# Reshaping a nanobody against a Massilia nucleoside phosphorylase

The starting design is a 115-residue nanobody (VHH) modelled against pyrimidine/purine nucleoside phosphorylase from Massilia, possibly just one domain of it.

Target: MGNSQFDHVSVTKKANIYFDGKCISHNLVFPDQTRKTLGVIMPGTLTFGTDTPEVMEIVQGKCRARIGPDGEWKTYEGGQQFRVPGQSSFEIEVSEPVHYVCHFSNQ

Starting binder: EVQLVESGGGLVQAGESLRLSCAASGSHTEESSLGWYRQPPGKQREGVAAIAMFMHNAYAESVKGRFAISKANAKNTVYLQMNSLRPEDTAVYYCKVYSALRGYWGQGTQVTVSS

Computed backbone of the complex, before any changes:
Amino acid sequence: MGNSQFDHVSVTKKANIYFDGKCISHNLVFPDQTRKTLGVIMPGTLTFGTDTPEVMEIVQGKCRARIGPDGEWKTYEGGQQFRVPGQSSFEIEVSEPVHYVCHFSNQ
Amino acid sequence: EVQLVESGGGLVQAGESLRLSCAASGSHTEESSLGWYRQPPGKQREGVAAIAMFMHNAYAESVKGRFAISKANAKNTVYLQMNSLRPEDTAVYYCKVYSALRGYWGQGTQVTVSS
């Protein structure tokens, strides 16, 4: 059972809205200046490109994802996560709304 | 109020590239999510690519690996680089931005890809 909330964070009030609401997220900034996003992906399939490495933490929902164009599809549910290399991409197929946290790194 | 102006469309042959631009002006556009959509002849409008502040770029399945979205914050302009164009990419391309009130659409720019 993971931590259900973040404390002492700055949240940008204006949401990021992708494809008329298929994905919606908010930007978070922590006291140590690290950045994350907290969001929801509605049912459907999207491909996200990455600049820096990141971790996609699935808080709730059901999806499958593959890392890069040659990756194998794997299923993820709440409590699971997957890492995506920088300068890469992942495709995510959502069957039930996914609540997620995206953790960015400087690697 | 937000105003969007698309440009860069035209007629090209299959396999060629085009770069679309969407210039946004008005309140709060510098932090808004912006997306590219297209309406092929006789079909419904569909999402193509989207970008948000310090976030993932997102793409539809049909264009992944061929199209790239980017933003020049100093110009408040979003670009869509379209490579390896195919006849099925023929469409009117629109940009859309979301504000606190509602989404705003540009007037569209025609892209025609001949075989």

Numbering is sequential along each chain, not an antibody scheme. The binder's CDR2 loop lies against the target's Tyr18, Phe19, Phe48 and Phe104, and pairs backbone to backbone with its Thr47 and Gly49. CDR1 reaches target Lys14, Asn16 and Ile17, while CDR3 and the framework meet target Asp20.

All structures and binding effects here are computed and would need experimental confirmation. Each round makes replacements in the parent, the best design so far.

## Round 1

Will the target be bound less tightly after S33N + Y59N + Y98F?

Result: Yes, far less tightly, the prediction says. No reliable pose emerges. In the parent, binder Ser33 hydrogen-bonds to target Ile17, and Tyr98 to target Asp20. Phenylalanine lacks tyrosine's hydroxyl, which may contribute.

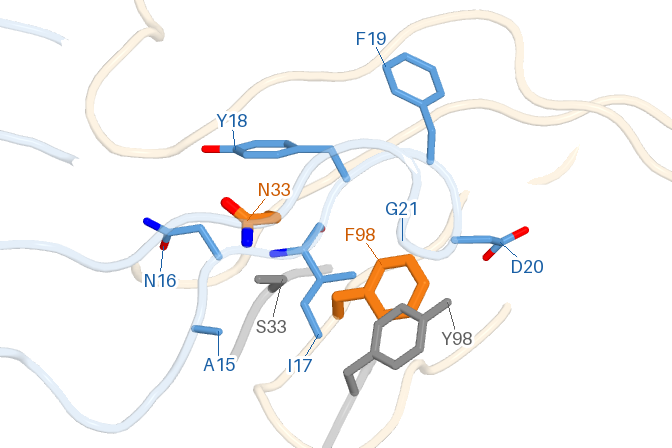
S33N and Y98F near target Ile17 and Asp20, with old side chains gray, new ones orange and target residues blue. The close-ups each come from a single predicted structure, whose polar contacts are dashed; the discussion ignores those that don't recur across predictions.

## Round 2

Does the H56Q + S99T variant bind more tightly than the parent?

Result: No, predicted binding is about the same, so the parent stays. Binder Gln56 keeps a backbone bond to target Tyr18 but loses histidine's packing and its bond to target Glu54. In CDR3, Thr99 merely grazes target Lys14.

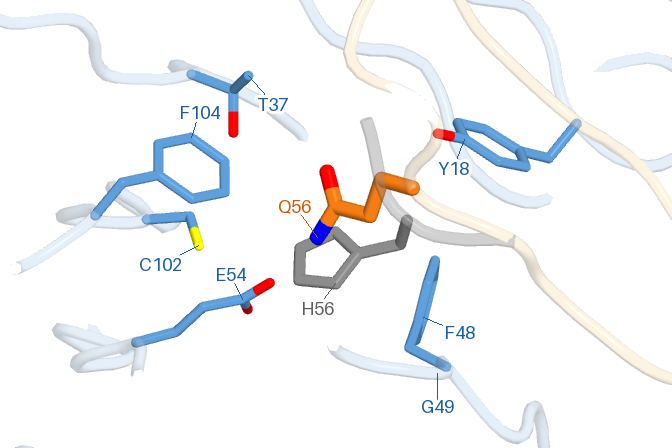
H56Q beside target Tyr18, Phe48 and Glu54.

## Round 3

Any binding penalty from A52I + H56R?

Result: Yes, a predicted penalty, and the pose becomes uncertain. Binder Ala52 sits against target Asn16 and Tyr18. Arginine might complement target Glu54, but may fit poorly where His56 lies against target Phe48 and Phe104.

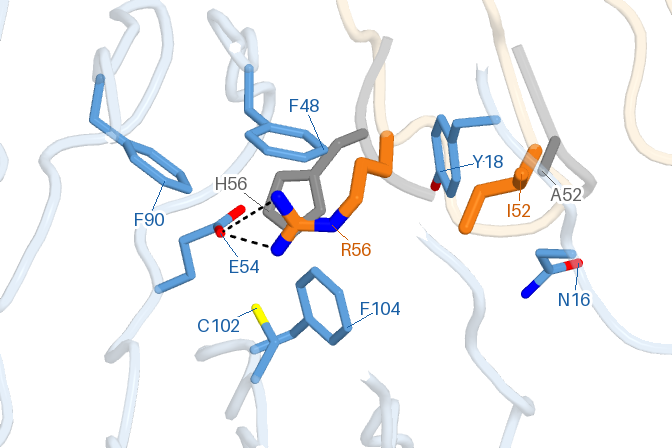
A52I and H56R near target Tyr18, Phe48 and Glu54.

## Round 4

Could F54I + Y59L + Y98K weaken the interaction?

Result: Yes, it likely weakens it greatly. Three aromatic rings go at once, including binder Phe54, which rests on target Asn27 and Arg35. Without a dependable pose, the cause stays open.

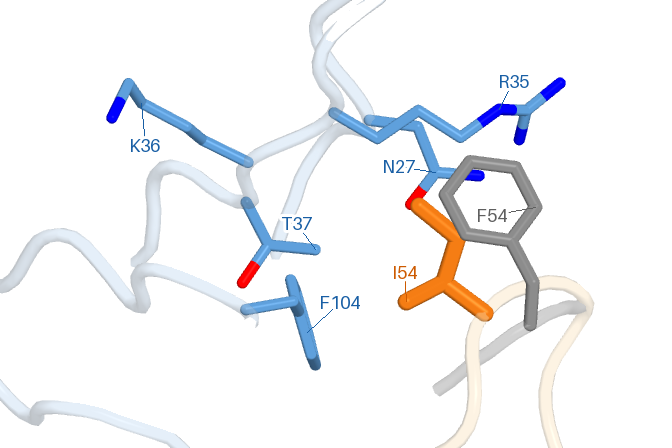
F54I beside target Asn27, Arg35 and Phe104.

## Round 5

Will the target be bound less tightly after M53E + F54L + N57T?

Result: No, more tightly in the model, making this the new parent. Where methionine hardly touched, binder Glu53 packs against target Asn27 and forms a salt bridge with Arg35. Binder Leu54 contacts target Arg35 and Phe104, and Thr57 keeps the pairing with target Gly49. The added charge pair and nonpolar contact plausibly outweigh binder His56's lost bond to target Tyr18.

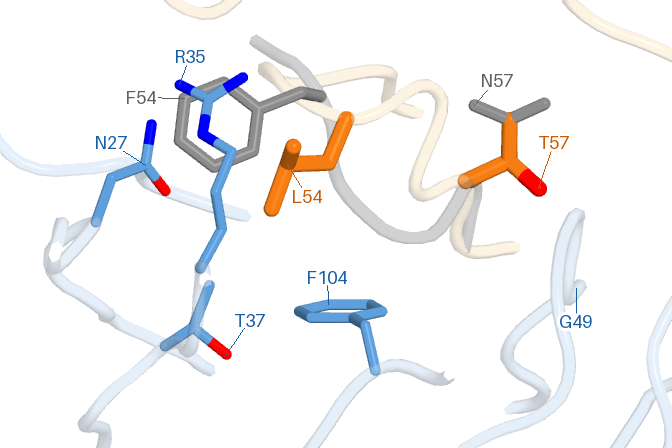
F54L and N57T near target Arg35, Gly49 and Phe104.

## Round 6

Does the S33Y + Y59F variant bind more tightly than the parent?

Result: No, it is predicted to bind far less tightly, with no trustworthy pose. Binder Ser33 bonds to the backbone of target Ile17, a close approach that may leave no room for a ring.

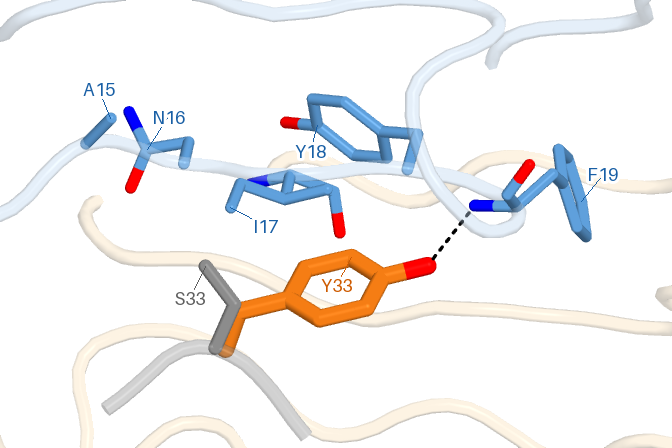
S33Y beside target Asn16, Ile17 and Tyr18.

## Round 7

Any binding penalty from S33K + L54Q?

Result: Yes, a large computed penalty, and placement is unreliable. A long, charged lysine displaces the binder's small Ser33, while polar glutamine replaces the leucine against target Phe104. Either could be responsible.

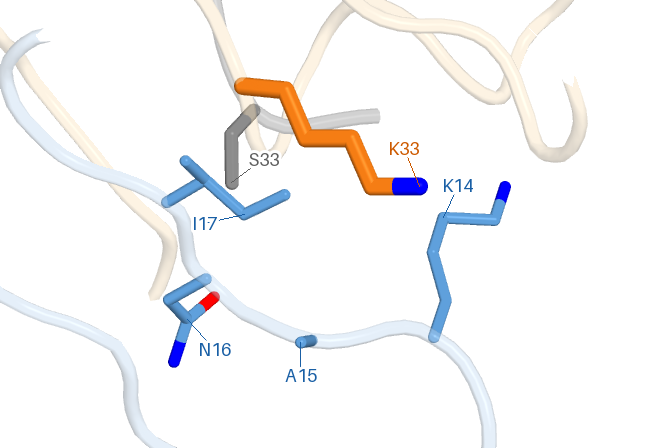
S33K near target Lys14, Asn16 and Ile17.

## Round 8

Could A52T + T57Y weaken the interaction?

Result: Yes, it probably does, and the pose is unresolved. Threonine adds a polar branch next to target Tyr18. Tyrosine might disturb the backbone pairing between binder Thr57 and target Gly49.

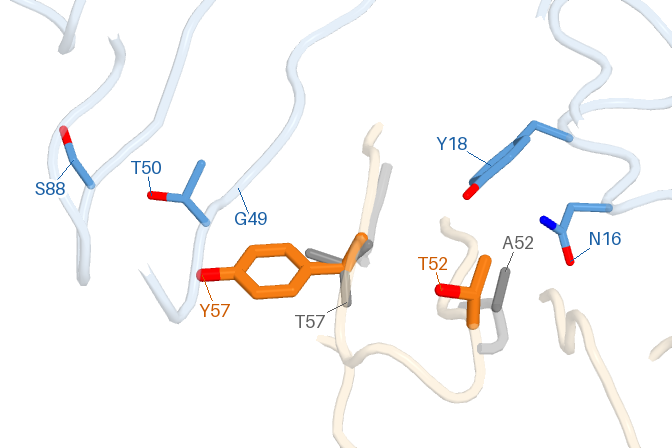
A52T and T57Y near target Tyr18 and Gly49.

## Round 9

Will the target be bound less tightly after S32L + S33M + H56N?

Result: Yes, much less tightly by prediction, with no settled pose. Binder Ser32 only brushes target Lys14, so suspicion falls more on enlarging Ser33 or on shortening residue 56, which rests on target Phe48.

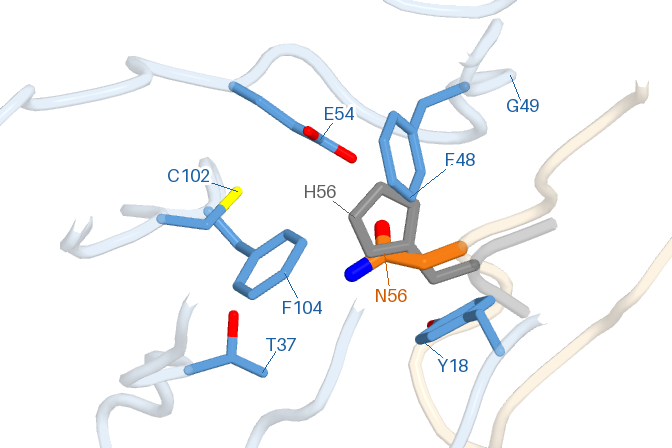
H56N beside target Phe48, Glu54 and Phe104.

## Round 10

Does the A50S + Y98Q variant bind more tightly than the parent?

Result: No, far weaker binding is expected, and no clear pose forms. Binder Ala50 touches target Tyr18, while Tyr98 covers target Ile17 and Asp20. Making both more polar may sacrifice useful packing.

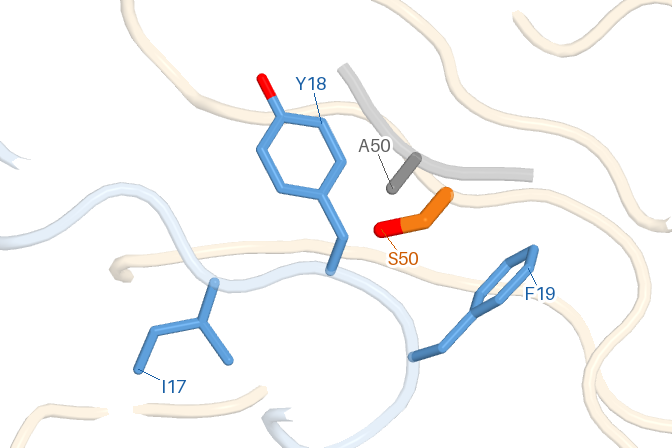
A50S beside target Ile17, Tyr18 and Phe19.

## Round 11

Any binding penalty from H56Q + A58I?

Result: None; it is a large predicted bonus, and both replacements carry forward. Binder Ile58 keeps alanine's contacts with target Tyr18, Phe19 and Phe48 and adds Leu46, apparently filling this hydrophobic patch better. Binder Gln56 stays on target Phe48 and hydrogen-bonds to target Glu54. Elsewhere, binder Tyr37 gains a bond to target Phe19's backbone, while Ser33 loses its bond to target Ile17. H56Q brought no gain in round 2, hinting at Ile58, but the parent and accompanying replacement differ.

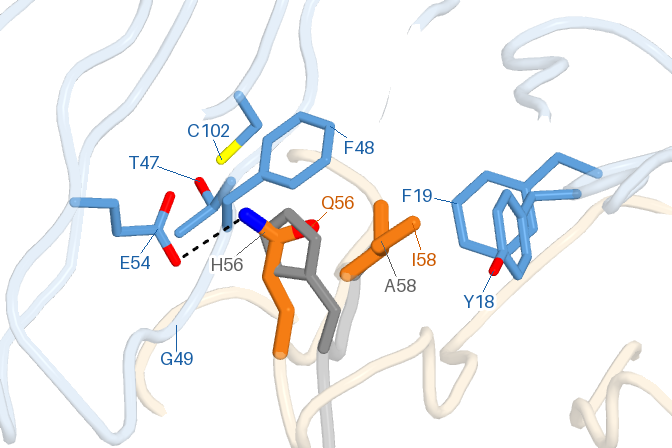
H56Q and A58I among target Tyr18, Phe19, Phe48 and Glu54.

## Round 12

Could I51Y + T57W + I58L weaken the interaction?

Result: Yes, severely, according to the model, which finds no convincing pose. Binder Ile51 scarcely meets the target. Tryptophan may crowd the pairing at target Gly49, and leucine's different branching may fit the aromatic patch less well.

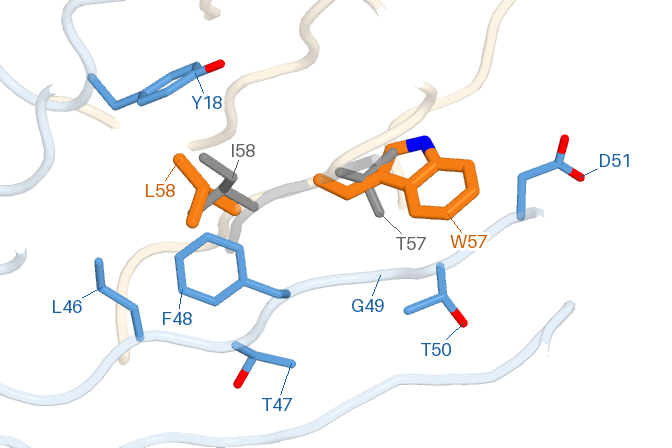
T57W and I58L near target Tyr18, Phe48 and Gly49.

## Round 13

Will the target be bound less tightly after S32L + S99T + G103D?

Result: No, predicted binding tightens, giving a new parent. Binder residues 99 and 103 previously made no lasting contact. Now Thr99's backbone bonds to target Lys14, taking over from binder Tyr98, and Asp103 forms a salt bridge with that lysine. This charge pairing is a plausible source of the gain, since binder Leu32 has no stable contact.

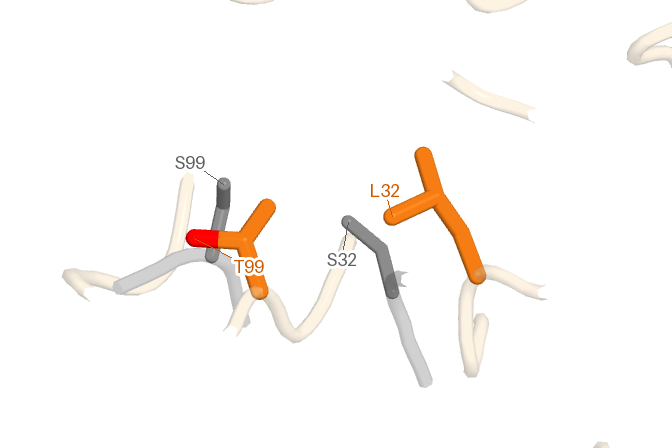
S32L and S99T, with the old binder laid onto the new pose and no target residue close enough to draw.

## Round 14

Does the M55Y + I58W + R102D variant bind more tightly than the parent?

Result: No, far less tightly in the calculation, and the pose is doubtful. Binder Met55 rests on target Asp51, and Arg102 just skims target Lys14. Tryptophan may overfill the space binder Ile58 occupies.

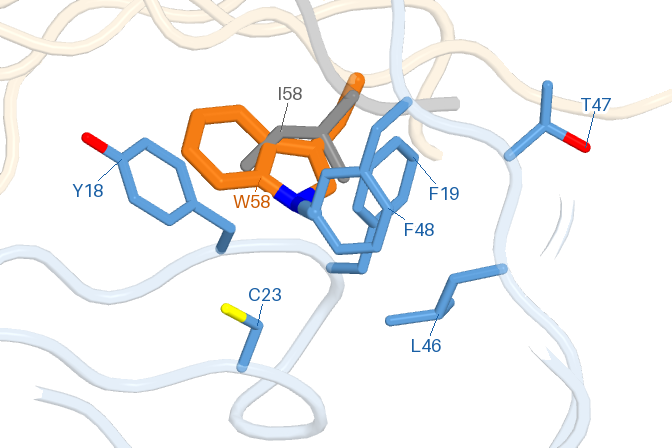
I58W among target Tyr18, Phe19, Leu46 and Phe48.

## Round 15

Any binding penalty from S33A + A52Y + L54M?

Result: Yes, a heavy predicted penalty. Yet binder Ala33 still grazes target Tyr18, Tyr52 still packs against it, and Met54 still meets target Phe104. These contacts do not explain the drop.

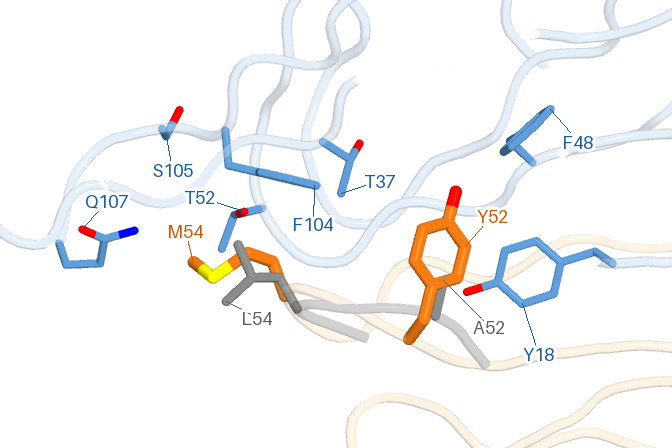
A52Y and L54M near target Tyr18 and Phe104.

## Round 16

Could A52M + Y59K weaken the interaction?

Result: Unlikely; it should strengthen it, and this becomes the parent. Binder Met52 keeps the contact with target Tyr18. Binder Lys59 retains the backbone pairing with target Thr47 and now packs against it too. Both side chains are flexible and unbranched, which may help them fit. Binder Ser33 also gains a bond to target Tyr18, though Ile58 leaves target Leu46.

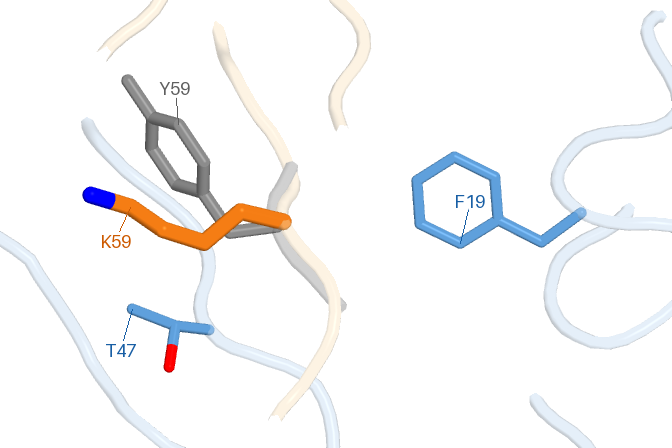
Y59K beside target Phe19 and Thr47.

## Round 17

Will the target be bound less tightly after L54V + L101F?

Result: No, about equally tightly by prediction, so the parent stays. Shorter Val54 holds target Phe104 but loses Arg35, which forms a possibly compensating salt bridge with binder Glu31. Binder Phe101, like leucine, hardly reaches target Lys14.

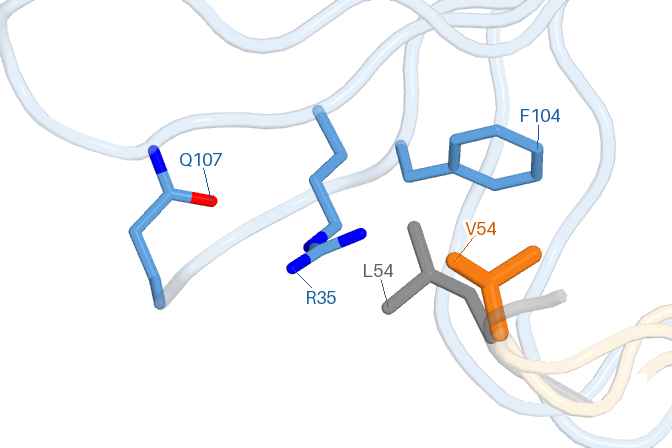
L54V near target Arg35 and Phe104.

## Round 18

Does the L54I + T99I variant bind more tightly than the parent?

Result: No, computed binding is far weaker. Binder Ile54 keeps target Phe104 but loses Arg35, as valine did without evident cost. More telling, perhaps, binder Ile99 loses the backbone bond to target Lys14, while Ser33 and Tyr37 lose their bonds to target Tyr18 and Phe19.

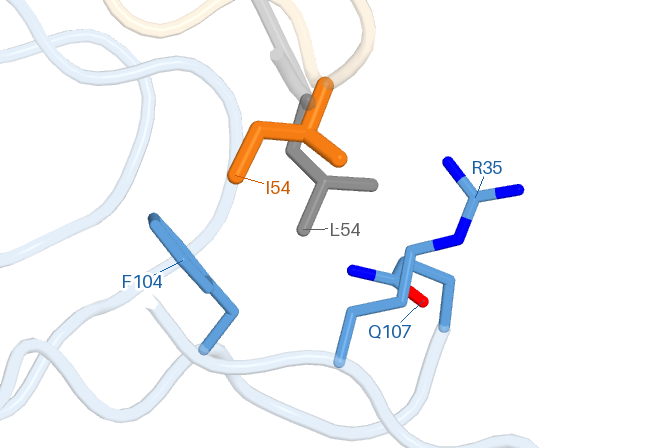
L54I near target Arg35 and Phe104.

## The best design and what the target favors

The round 16 design is best overall, with a confidently modelled interface and far stronger predicted binding than the start. It carries S32L + A52M + M53E + F54L + H56Q + N57T + A58I + Y59K + S99T + G103D.

Final binder: EVQLVESGGGLVQAGESLRLSCAASGSHTEELSLGWYRQPPGKQREGVAAIMELMQTIKAESVKGRFAISKANAKNTVYLQMNSLRPEDTAVYYCKVYTALRDYWGQGTQVTVSS

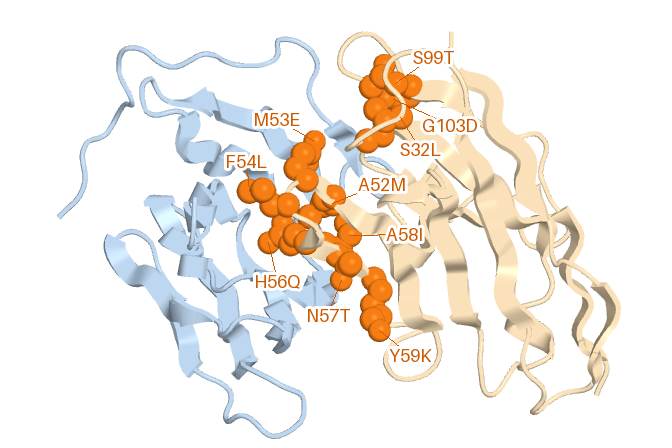
The final complex, with the target pale blue, the binder pale orange and side chains that differ from the start as orange spheres.

Every round combines replacements, so individual preferences are inferences. The predictions favor nonpolar packing on the target's aromatic residues: binder Ile58 on Tyr18, Phe19 and Phe48, Ala50 and Met52 on Tyr18, and Leu54 (or valine) on Phe104.

Around this core, they favor binder Thr57 and Lys59 pairing with the backbone of target Gly49 and Thr47, and a polar Gln56 reaching target Glu54. Target Lys14 suits an acidic Asp103 and a backbone bond from Thr99, while target Glu91 pairs with the framework's Lys64.

The predictions argue against replacing binder Ser33 or Tyr98, since every variant that does so fares far worse. They also discourage large rings at binder positions 52, 57 and 58.